Design notes: a minibinder against a GIY-YIG nuclease family protein

The target is a GIY-YIG nuclease family protein from Streptomyces.

Target sequence: MVNELQAQAARQRITAAYAAHEWAPHPNIDFGDLRATRKLAWAELESAGAPLDAPGQRIYLLGFVGPGPSLKLGMVTRTPSSPDNSVRQYLRSHERRAEAYRCFLVRAWISRPVRTMVRDWEQKALNAVGALDGTDRDGEYFYGADFDAAVAAAKAARKNSLAH
Starting binder, 92 residues: SDKSFFKTLDSFIKILKKLMKSKNPKVRALAKLEKAFVEDQKEVIREDLEKAKKSGNKAVLKEVREVAREIIANQALEVAKIKQLDRESKKQ

This is the structural model for those sequences.
Amino acid sequence: MVNELQAQAARQRITAAYAAHEWAPHPNIDFGDLRATRKLAWAELESAGAPLDAPGQRIYLLGFVGPGPSLKLGMVTRTPSSPDNSVRQYLRSHERRAEAYRCFLVRAWISRPVRTMVRDWEQKALNAVGALDGTDRDGEYFYGADFDAAVAAAKAARKNSLAH
Amino acid sequence: SDKSFFKTLDSFIKILKKLMKSKNPKVRALAKLEKAFVEDQKEVIREDLEKAKKSGNKAVLKEVREVAREIIANQALEVAKIKQLDRESKKQ
Repeated sequence: MVNELQAQAARQRITAAYAAHEWAPHPNIDFGDLRATRKLAWAELESAGAPLDAPGQRIYLLGFVGPGPSLKLGMVTRTPSSPDNSVRQYLRSHERRAEAYRCFLVRAWISRPVRTMVRDWEQKALNAVGALDGTDRDGEYFYGADFDAAVAAAKAARKNSLAH
Repeated sequence: SDKSFFKTLDSFIKILKKLMKSKNPKVRALAKLEKAFVEDQKEVIREDLEKAKKSGNKAVLKEVREVAREIIANQALEVAKIKQLDRESKKQ
């Protein structure tokens, strides 16, 4: 298990390096810090109130630092009889593809499983996150979005989805 | 093959080491950063391949290989950009 205080300090150093970087395409990154930050983000996912491979429909948010989008919102469905449908591997692949473009996972959240209406929830969550101040939306991706505000907006969108 | 991933990554590291000796300080800085990134990704790719092979899950292994190819292709483009920057500074 990652030491949480050490991993939080690593996340702070990476975030500060990107915030301070004015002219070069990449900050100088300590890759030990990067590994610790990845572990903390994955610990956030594992603490979501149900196992990652629990059956059901879920939405998720992935928060990145780097030259690309800072946030991705999506949905995933896990059926009990589908061993090839690993939520863990699905999210790992998103993390890894982002790293191809120097976007590194620093935050993550996934909802508890629900039985129905995840596609409607996803659409309303995308709209709600896109409406956040200072946020630019490009499909499932966002620039400038605050991660904690995005999680709150996505949760609130579930209530709107169920009101119908 | 999986072995070809590591041969390609090692060739990038060799190229980047040479670029770290460039007269252009921007080229040296970019090469240093990219070399550190290539070295980190080499270890992550090794770990992911080993875990996928131990799992016996062929779909996971296929996905890990596809992602590795994408990362390596992007690194090749970045190495080419740094080499081009170095060539441009030598025309000066």

Everything below about structure, contacts and binding is computed, and none of it has been measured.

Trial 1 makes the changes A59G/V67S, both on binder helix 3. Predicted affinity falls sharply, and the baseline stays as it was. Val67 packs on target Arg96 and Arg97, whereas Ser67 only grazes Arg96. Ala59 has just a faint contact with target Asp84, and Gly59 has none. The smaller, polar serine probably gives up useful packing, though the glycine may share the blame.

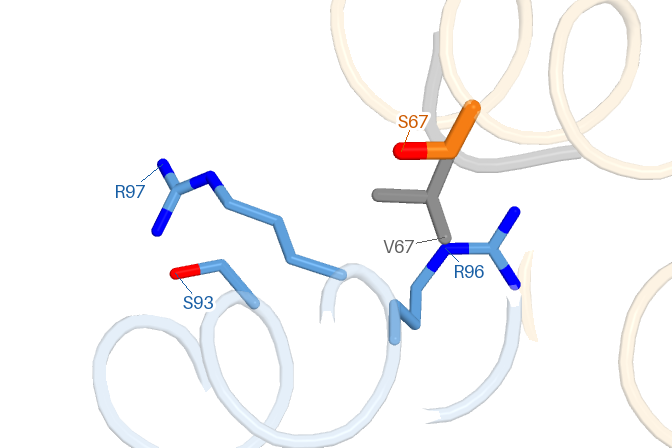
Close-up of V67S near target Ser93, Arg96 and Arg97, with the old side chain gray, the new one orange and the target blue. Only one of the repeated predictions is pictured each time, with dashes for its possible hydrogen bonds; the discussion ignores those that don't recur across predictions.

Trial 2 carries L30F/D48Q on helix 2. The pair is expected to reduce affinity by a large margin, so neither change is kept. In the baseline, Leu30 packs on target Pro25 and Asp48 forms salt bridges with target Arg92 and Arg96. The prediction settles on no reliable pose for the variant, so its new contacts can't be read. Glutamine has no charge to offer the two arginines, which may be part of the loss.

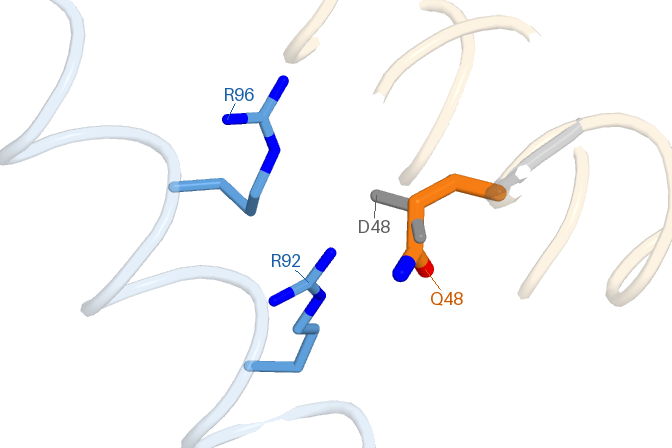
Close-up of D48Q beside target Arg92 and Arg96, with the variant laid onto the earlier design's pose.

Trial 3 combines E34R on helix 2 with A59L on helix 3. It is far inferior by the score, and the baseline stands. Glu34 makes a salt bridge with target Arg102. The variant's pose is too uncertain to interpret, but an arginine here would put positive charge near positive charge, a likely penalty. What Leu59 contributes is unknown.

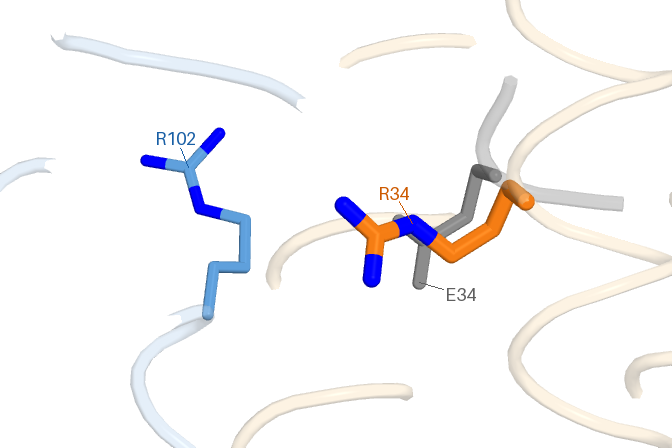
Close-up of E34R beside target Arg102.

Trial 4 pairs E47F on helix 2 with A59G on helix 3. Predicted affinity drops steeply, and both changes are dropped. Glu47 holds target Arg35 in a salt bridge, which an uncharged phenylalanine cannot do. That is a plausible cause, but again no dependable pose emerges, and the glycine came along too.

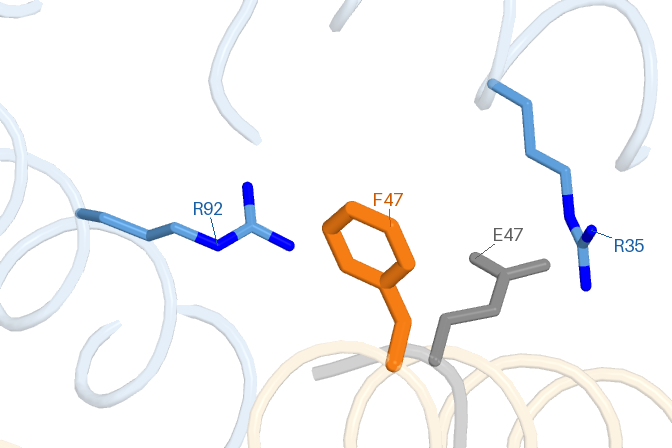
Close-up of E47F near target Arg35 and Arg92.

Trial 5 makes F37Y/V44D, both on helix 2. By the score the result is much inferior to the baseline, which is retained. Tyr37 keeps all the packing of Phe37, on target Phe31, Arg102 and Phe104. Asp44 still packs on target Arg96 and adds salt bridges with Arg35, Arg38 and Arg96, but it also sits close to target Glu99, which is like-charged. That repulsion may cost something, yet the contacts don't really account for so large a fall.

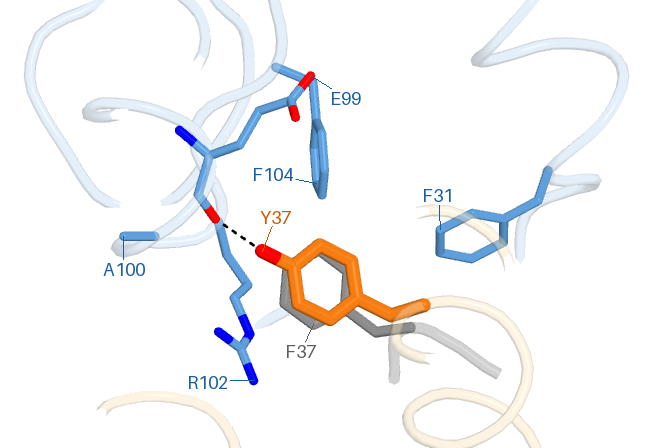
Close-up of F37Y among target Phe31, Glu99, Ala100, Arg102 and Phe104.

Trial 6 brings D40P on helix 2 and E78A on helix 3. The double change is expected to reduce affinity greatly, and it is not carried forward. Asp40 packs on target Phe31 and bridges to Arg35 and Arg38; Pro40 keeps only a trace of the Phe31 contact. Ala78 newly packs on target Trp23, and a few hydrogen bonds appear elsewhere. Proline has no charge and fits poorly within a helix, so it is the likelier problem, though not a proven one.

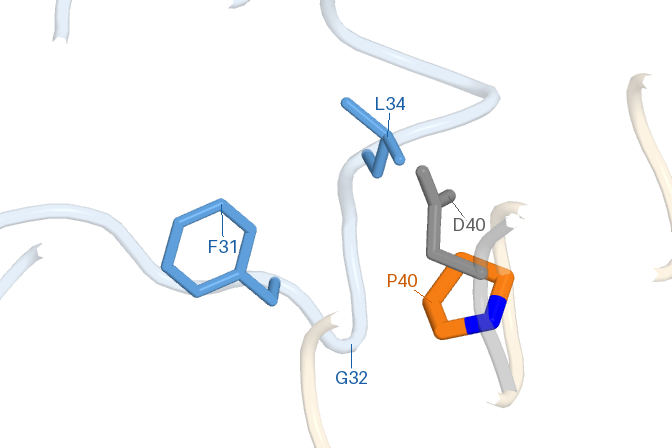
Close-up of D40P near target Phe31, Gly32 and Leu34, with the old binder laid onto the new pose.

Trial 7 changes E34N on helix 2 and E63D on helix 3. Predicted affinity rises, and this design becomes the baseline. Asn34 swaps the salt bridge with target Arg102 for a hydrogen bond. Asp63 keeps its hydrogen bond to target Ser93 and its salt bridge with Arg97, losing only some packing on Ser93. Nearby, binder Glu66 gains a salt bridge with Arg97 and Glu70 a hydrogen bond to target Tyr101. These gains may help, but the trial doesn't show which change matters.

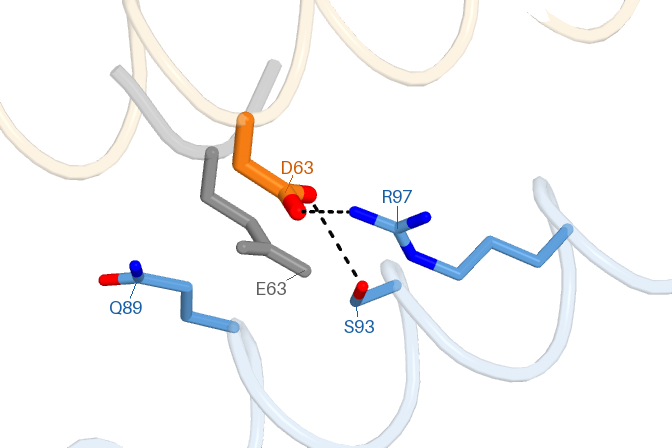
Close-up of E63D with target Gln89, Ser93 and Arg97.

Trial 8 joins N34E, a return to the starting residue, with F37N, both on helix 2. The outcome is far inferior by the score, so the baseline keeps Asn34 and Phe37. Phe37 packs on target Phe31, Arg102 and Phe104. No trustworthy pose is predicted for the variant. Since the starting design already had Glu34, suspicion leans towards Asn37, which is small, polar and without an aromatic ring, but the two are not separated.

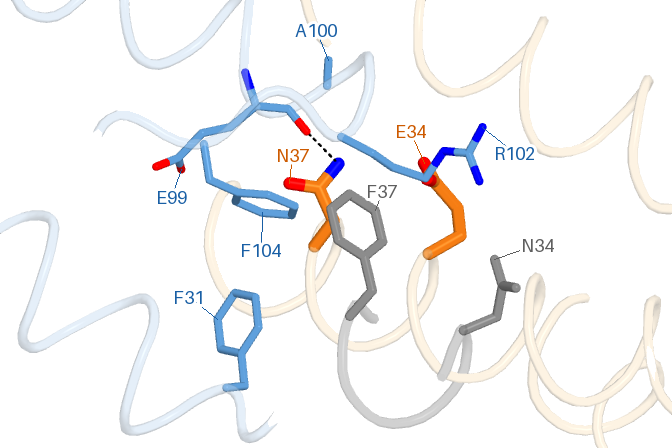
Close-up of F37N and N34E with target Phe31, Glu99, Ala100, Arg102 and Phe104.

Trial 9 carries L33Y/S55E on helix 2. The pair is expected to enhance affinity, and it is kept as the new baseline. Leu33 packs on target Phe31 alone, while Tyr33 reaches His26, Ile29 and Phe31. Glu55 makes only faint contact with target Asn85 and Gln89, where Ser55 made none. The broad aromatic ring is the more visible gain, though Glu55 could contribute.

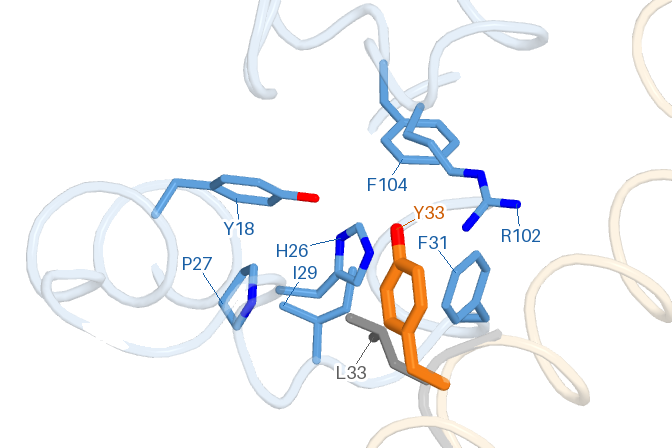
Close-up of L33Y with target Tyr18, His26, Pro27, Ile29, Phe31, Arg102 and Phe104.

Trial 10 makes E55D on helix 2 and E70R on helix 3. Predicted affinity stays level, and the baseline is unchanged. Asp55 loses the faint contacts of Glu55. Glu70 packs on target Ala100 and Tyr101 and hydrogen-bonds to Tyr101; Arg70 merely brushes both. The lost contacts would suggest a penalty, and nothing in the pose explains why none shows.

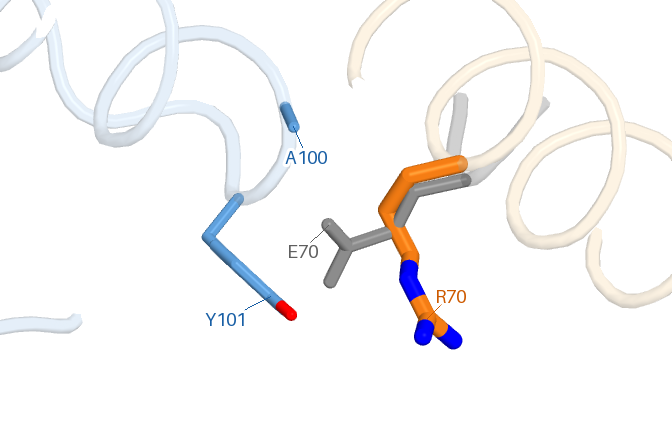
Close-up of E70R beside target Ala100 and Tyr101.

Trial 11 puts A36E/D40F on helix 2. The score barely moves, so the changes are not adopted. Glu36 packs on target Phe31 just as Ala36 does. Phe40 trades the salt bridges of Asp40 with Arg35 and Arg38 for packing on Phe31, Arg35 and Phe104. Aromatic packing may roughly repay the lost charge pairing.

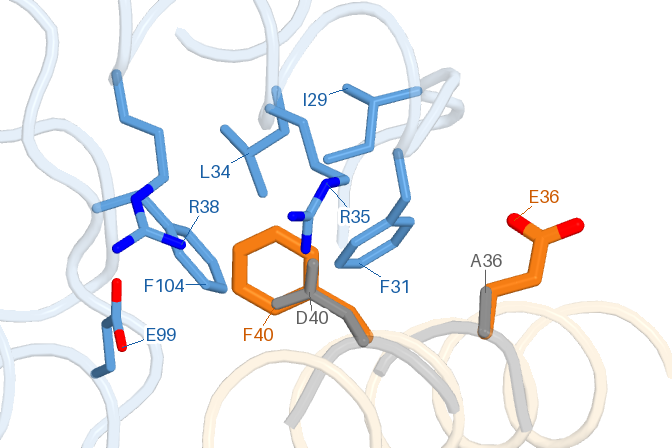
Close-up of D40F and A36E with target Ile29, Phe31, Leu34, Arg35, Arg38, Glu99 and Phe104.

Trial 12 changes D40N/E55Q, again on helix 2. It comes out even with the baseline, which remains in place. Asn40 still packs on target Phe31 and replaces the two salt bridges with one hydrogen bond to Arg35. Gln55 keeps a slight contact with Gln89. Full charge at position 40 therefore seems dispensable in this setting.

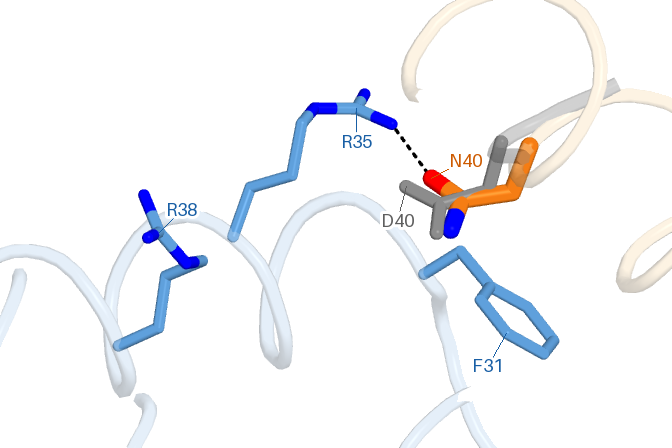
Close-up of D40N with target Phe31, Arg35 and Arg38.

Trial 13 pairs N34D on helix 2 with Q75N on helix 3. Neither better nor worse by the score, it leaves the baseline alone. Asp34 exchanges the hydrogen bond to target Arg102 for a salt bridge, and Asn75 keeps the hydrogen bond that Gln75 makes to the same arginine. Both versions offer Arg102 suitable polar partners, which fits the level result.

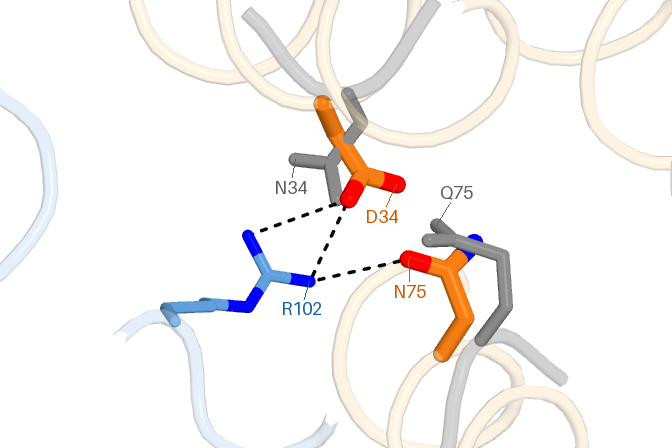
Close-up of N34D and Q75N around target Arg102.

Trial 14 carries D48S on helix 2 and V67T on helix 3. Predicted affinity falls, and the baseline is retained. Asp48 bridges to target Arg92 and Arg96, while Ser48 barely meets Arg96. Thr67 holds on to the packing on Arg96 but not that on Arg97. Losing a negative charge between two arginines is a reasonable explanation, with the weaker packing as a possible second cost.

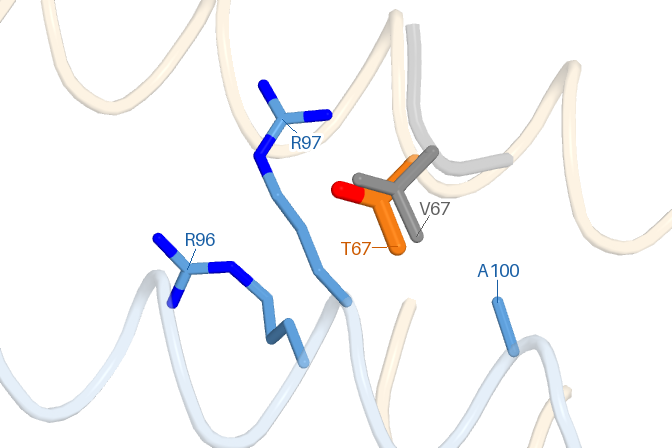
Close-up of V67T near target Arg96, Arg97 and Ala100.

Trial 15 makes V64I/N74V on helix 3. Predicted affinity is essentially unchanged, and neither change is taken up. Ile64 packs on target Arg96 as Val64 does. Asn74 gives a hydrogen bond to the backbone of target Ala100; Val74 packs on Tyr101 instead. One contact may simply stand in for the other.

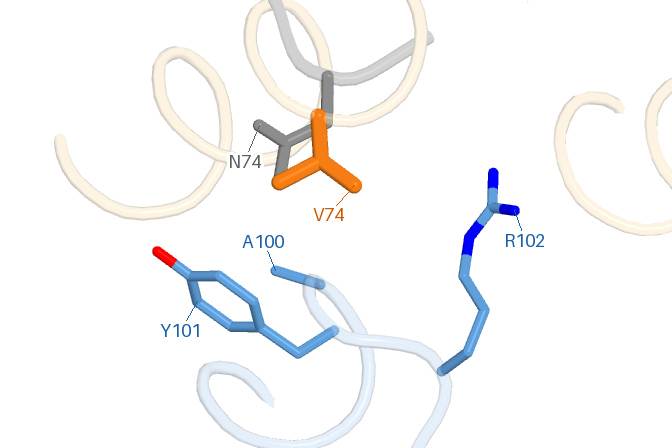
Close-up of N74V with target Ala100, Tyr101 and Arg102.

Trial 16 combines K32M on helix 2 with N74A on helix 3. The result is inferior by the score, and the baseline holds. Met32 loses a marginal contact with target Asn28. Ala74 lacks the hydrogen bond of Asn74 and only skims Ala100, and binder Glu70 loses its contacts with Tyr101 while gaining a salt bridge with Arg97. Alanine may be too small to replace what asparagine provided, but Met32 is not ruled out.

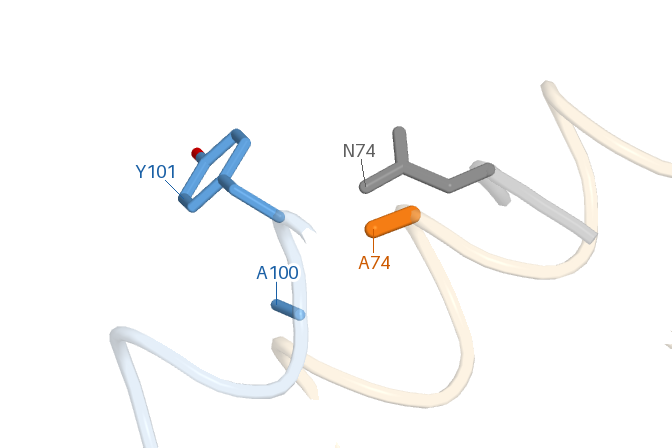
Close-up of N74A beside target Ala100 and Tyr101.

Trial 17 changes F37Y/D40Y on helix 2. Predicted affinity rises, and the design becomes the baseline. Tyr37 retains the packing of Phe37 on target Phe31, Arg102 and Phe104 and adds a hydrogen bond to the backbone of Glu99. Tyr40 gives up the salt bridges of Asp40, but packs on Phe31, Arg35 and Glu99 and hydrogen-bonds to Glu99. Tyrosine's mix of aromatic ring and polar hydroxyl plausibly suits this patch, although the two changes are untested apart.

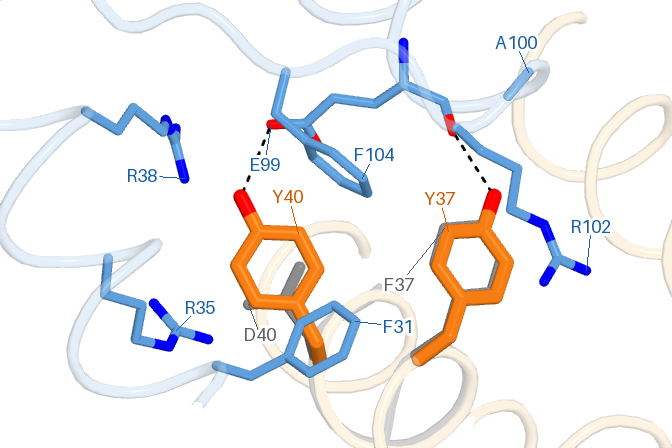
Close-up of F37Y and D40Y with target Phe31, Arg35, Arg38, Glu99, Ala100, Arg102 and Phe104.

Trial 18 puts Y33K/Y37K on helix 2. Predicted affinity falls heavily, and the baseline keeps both tyrosines. The binder shifts in its predicted pose: Lys33 barely reaches target Glu22 and Trp23, and Lys37 packs on Trp23 and Tyr101. The packing of both tyrosines on Phe31 is gone, as is the hydrogen bond from Asn34 to Arg102. Lysine has no aromatic ring to replace what was lost, a likely reason for the drop.

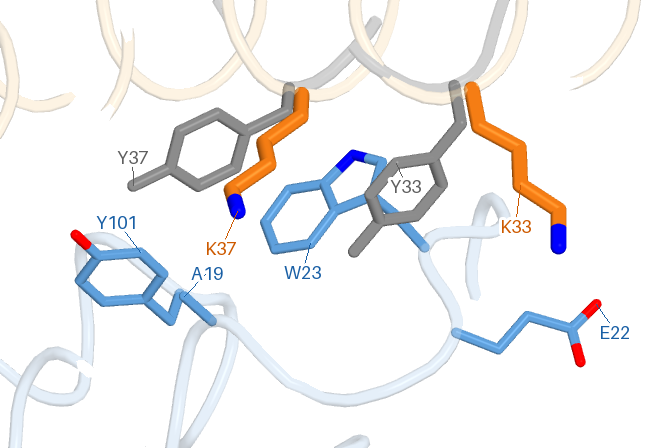
Close-up of Y37K and Y33K near target Ala19, Glu22, Trp23 and Tyr101, with the old binder laid onto the new pose.

The best design overall is the one from trial 17, with E34N/E63D/L33Y/S55E/F37Y/D40Y relative to the start. It is predicted to bind far better than the starting design.

Final binder: SDKSFFKTLDSFIKILKKLMKSKNPKVRALAKYNKAYVEYQKEVIREDLEKAKKEGNKAVLKDVREVAREIIANQALEVAKIKQLDRESKKQ

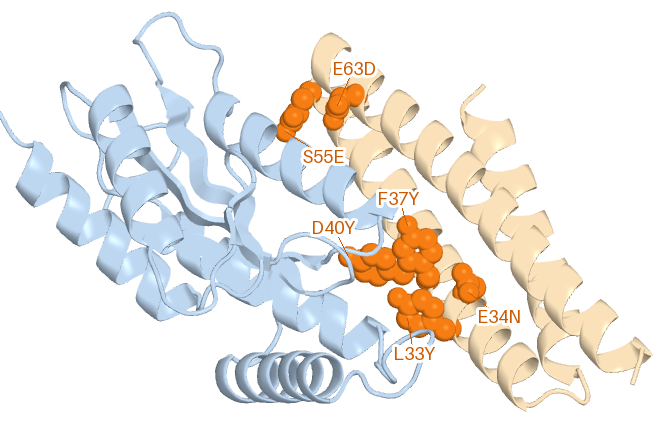
The whole final complex, with the target pale blue, the binder pale orange and the side chains that differ from the start as orange spheres.

What the predictions favor for this target is a helix with an aromatic face flanked by negative charge. Binder positions 33, 37 and 40 cover the patch around target Phe31, and tyrosine at all three gives the best result. Position 40 also tolerates aspartate, asparagine or phenylalanine, but the proline variant does badly. Lysines at 33 and 37 together, and asparagine at 37 in a paired trial, go with large predicted losses.

The target's arginines call for acidic partners: Asp48 for Arg92 and Arg96, Glu47 for Arg35, and Asp63 for Arg96 and Arg97. Every trial that removes the charge at 47 or 48 scores lower, always with a second change present. Opposite Arg102, position 34 accepts asparagine or aspartate, and glutamate served in the starting design; arginine there is best avoided. Val67 is worth keeping for its packing, since both polar replacements accompany losses. At position 74, asparagine or valine looks safer than alanine. Position 59 is best left as alanine for now, because every trial that changes it does much worse, though never on its own.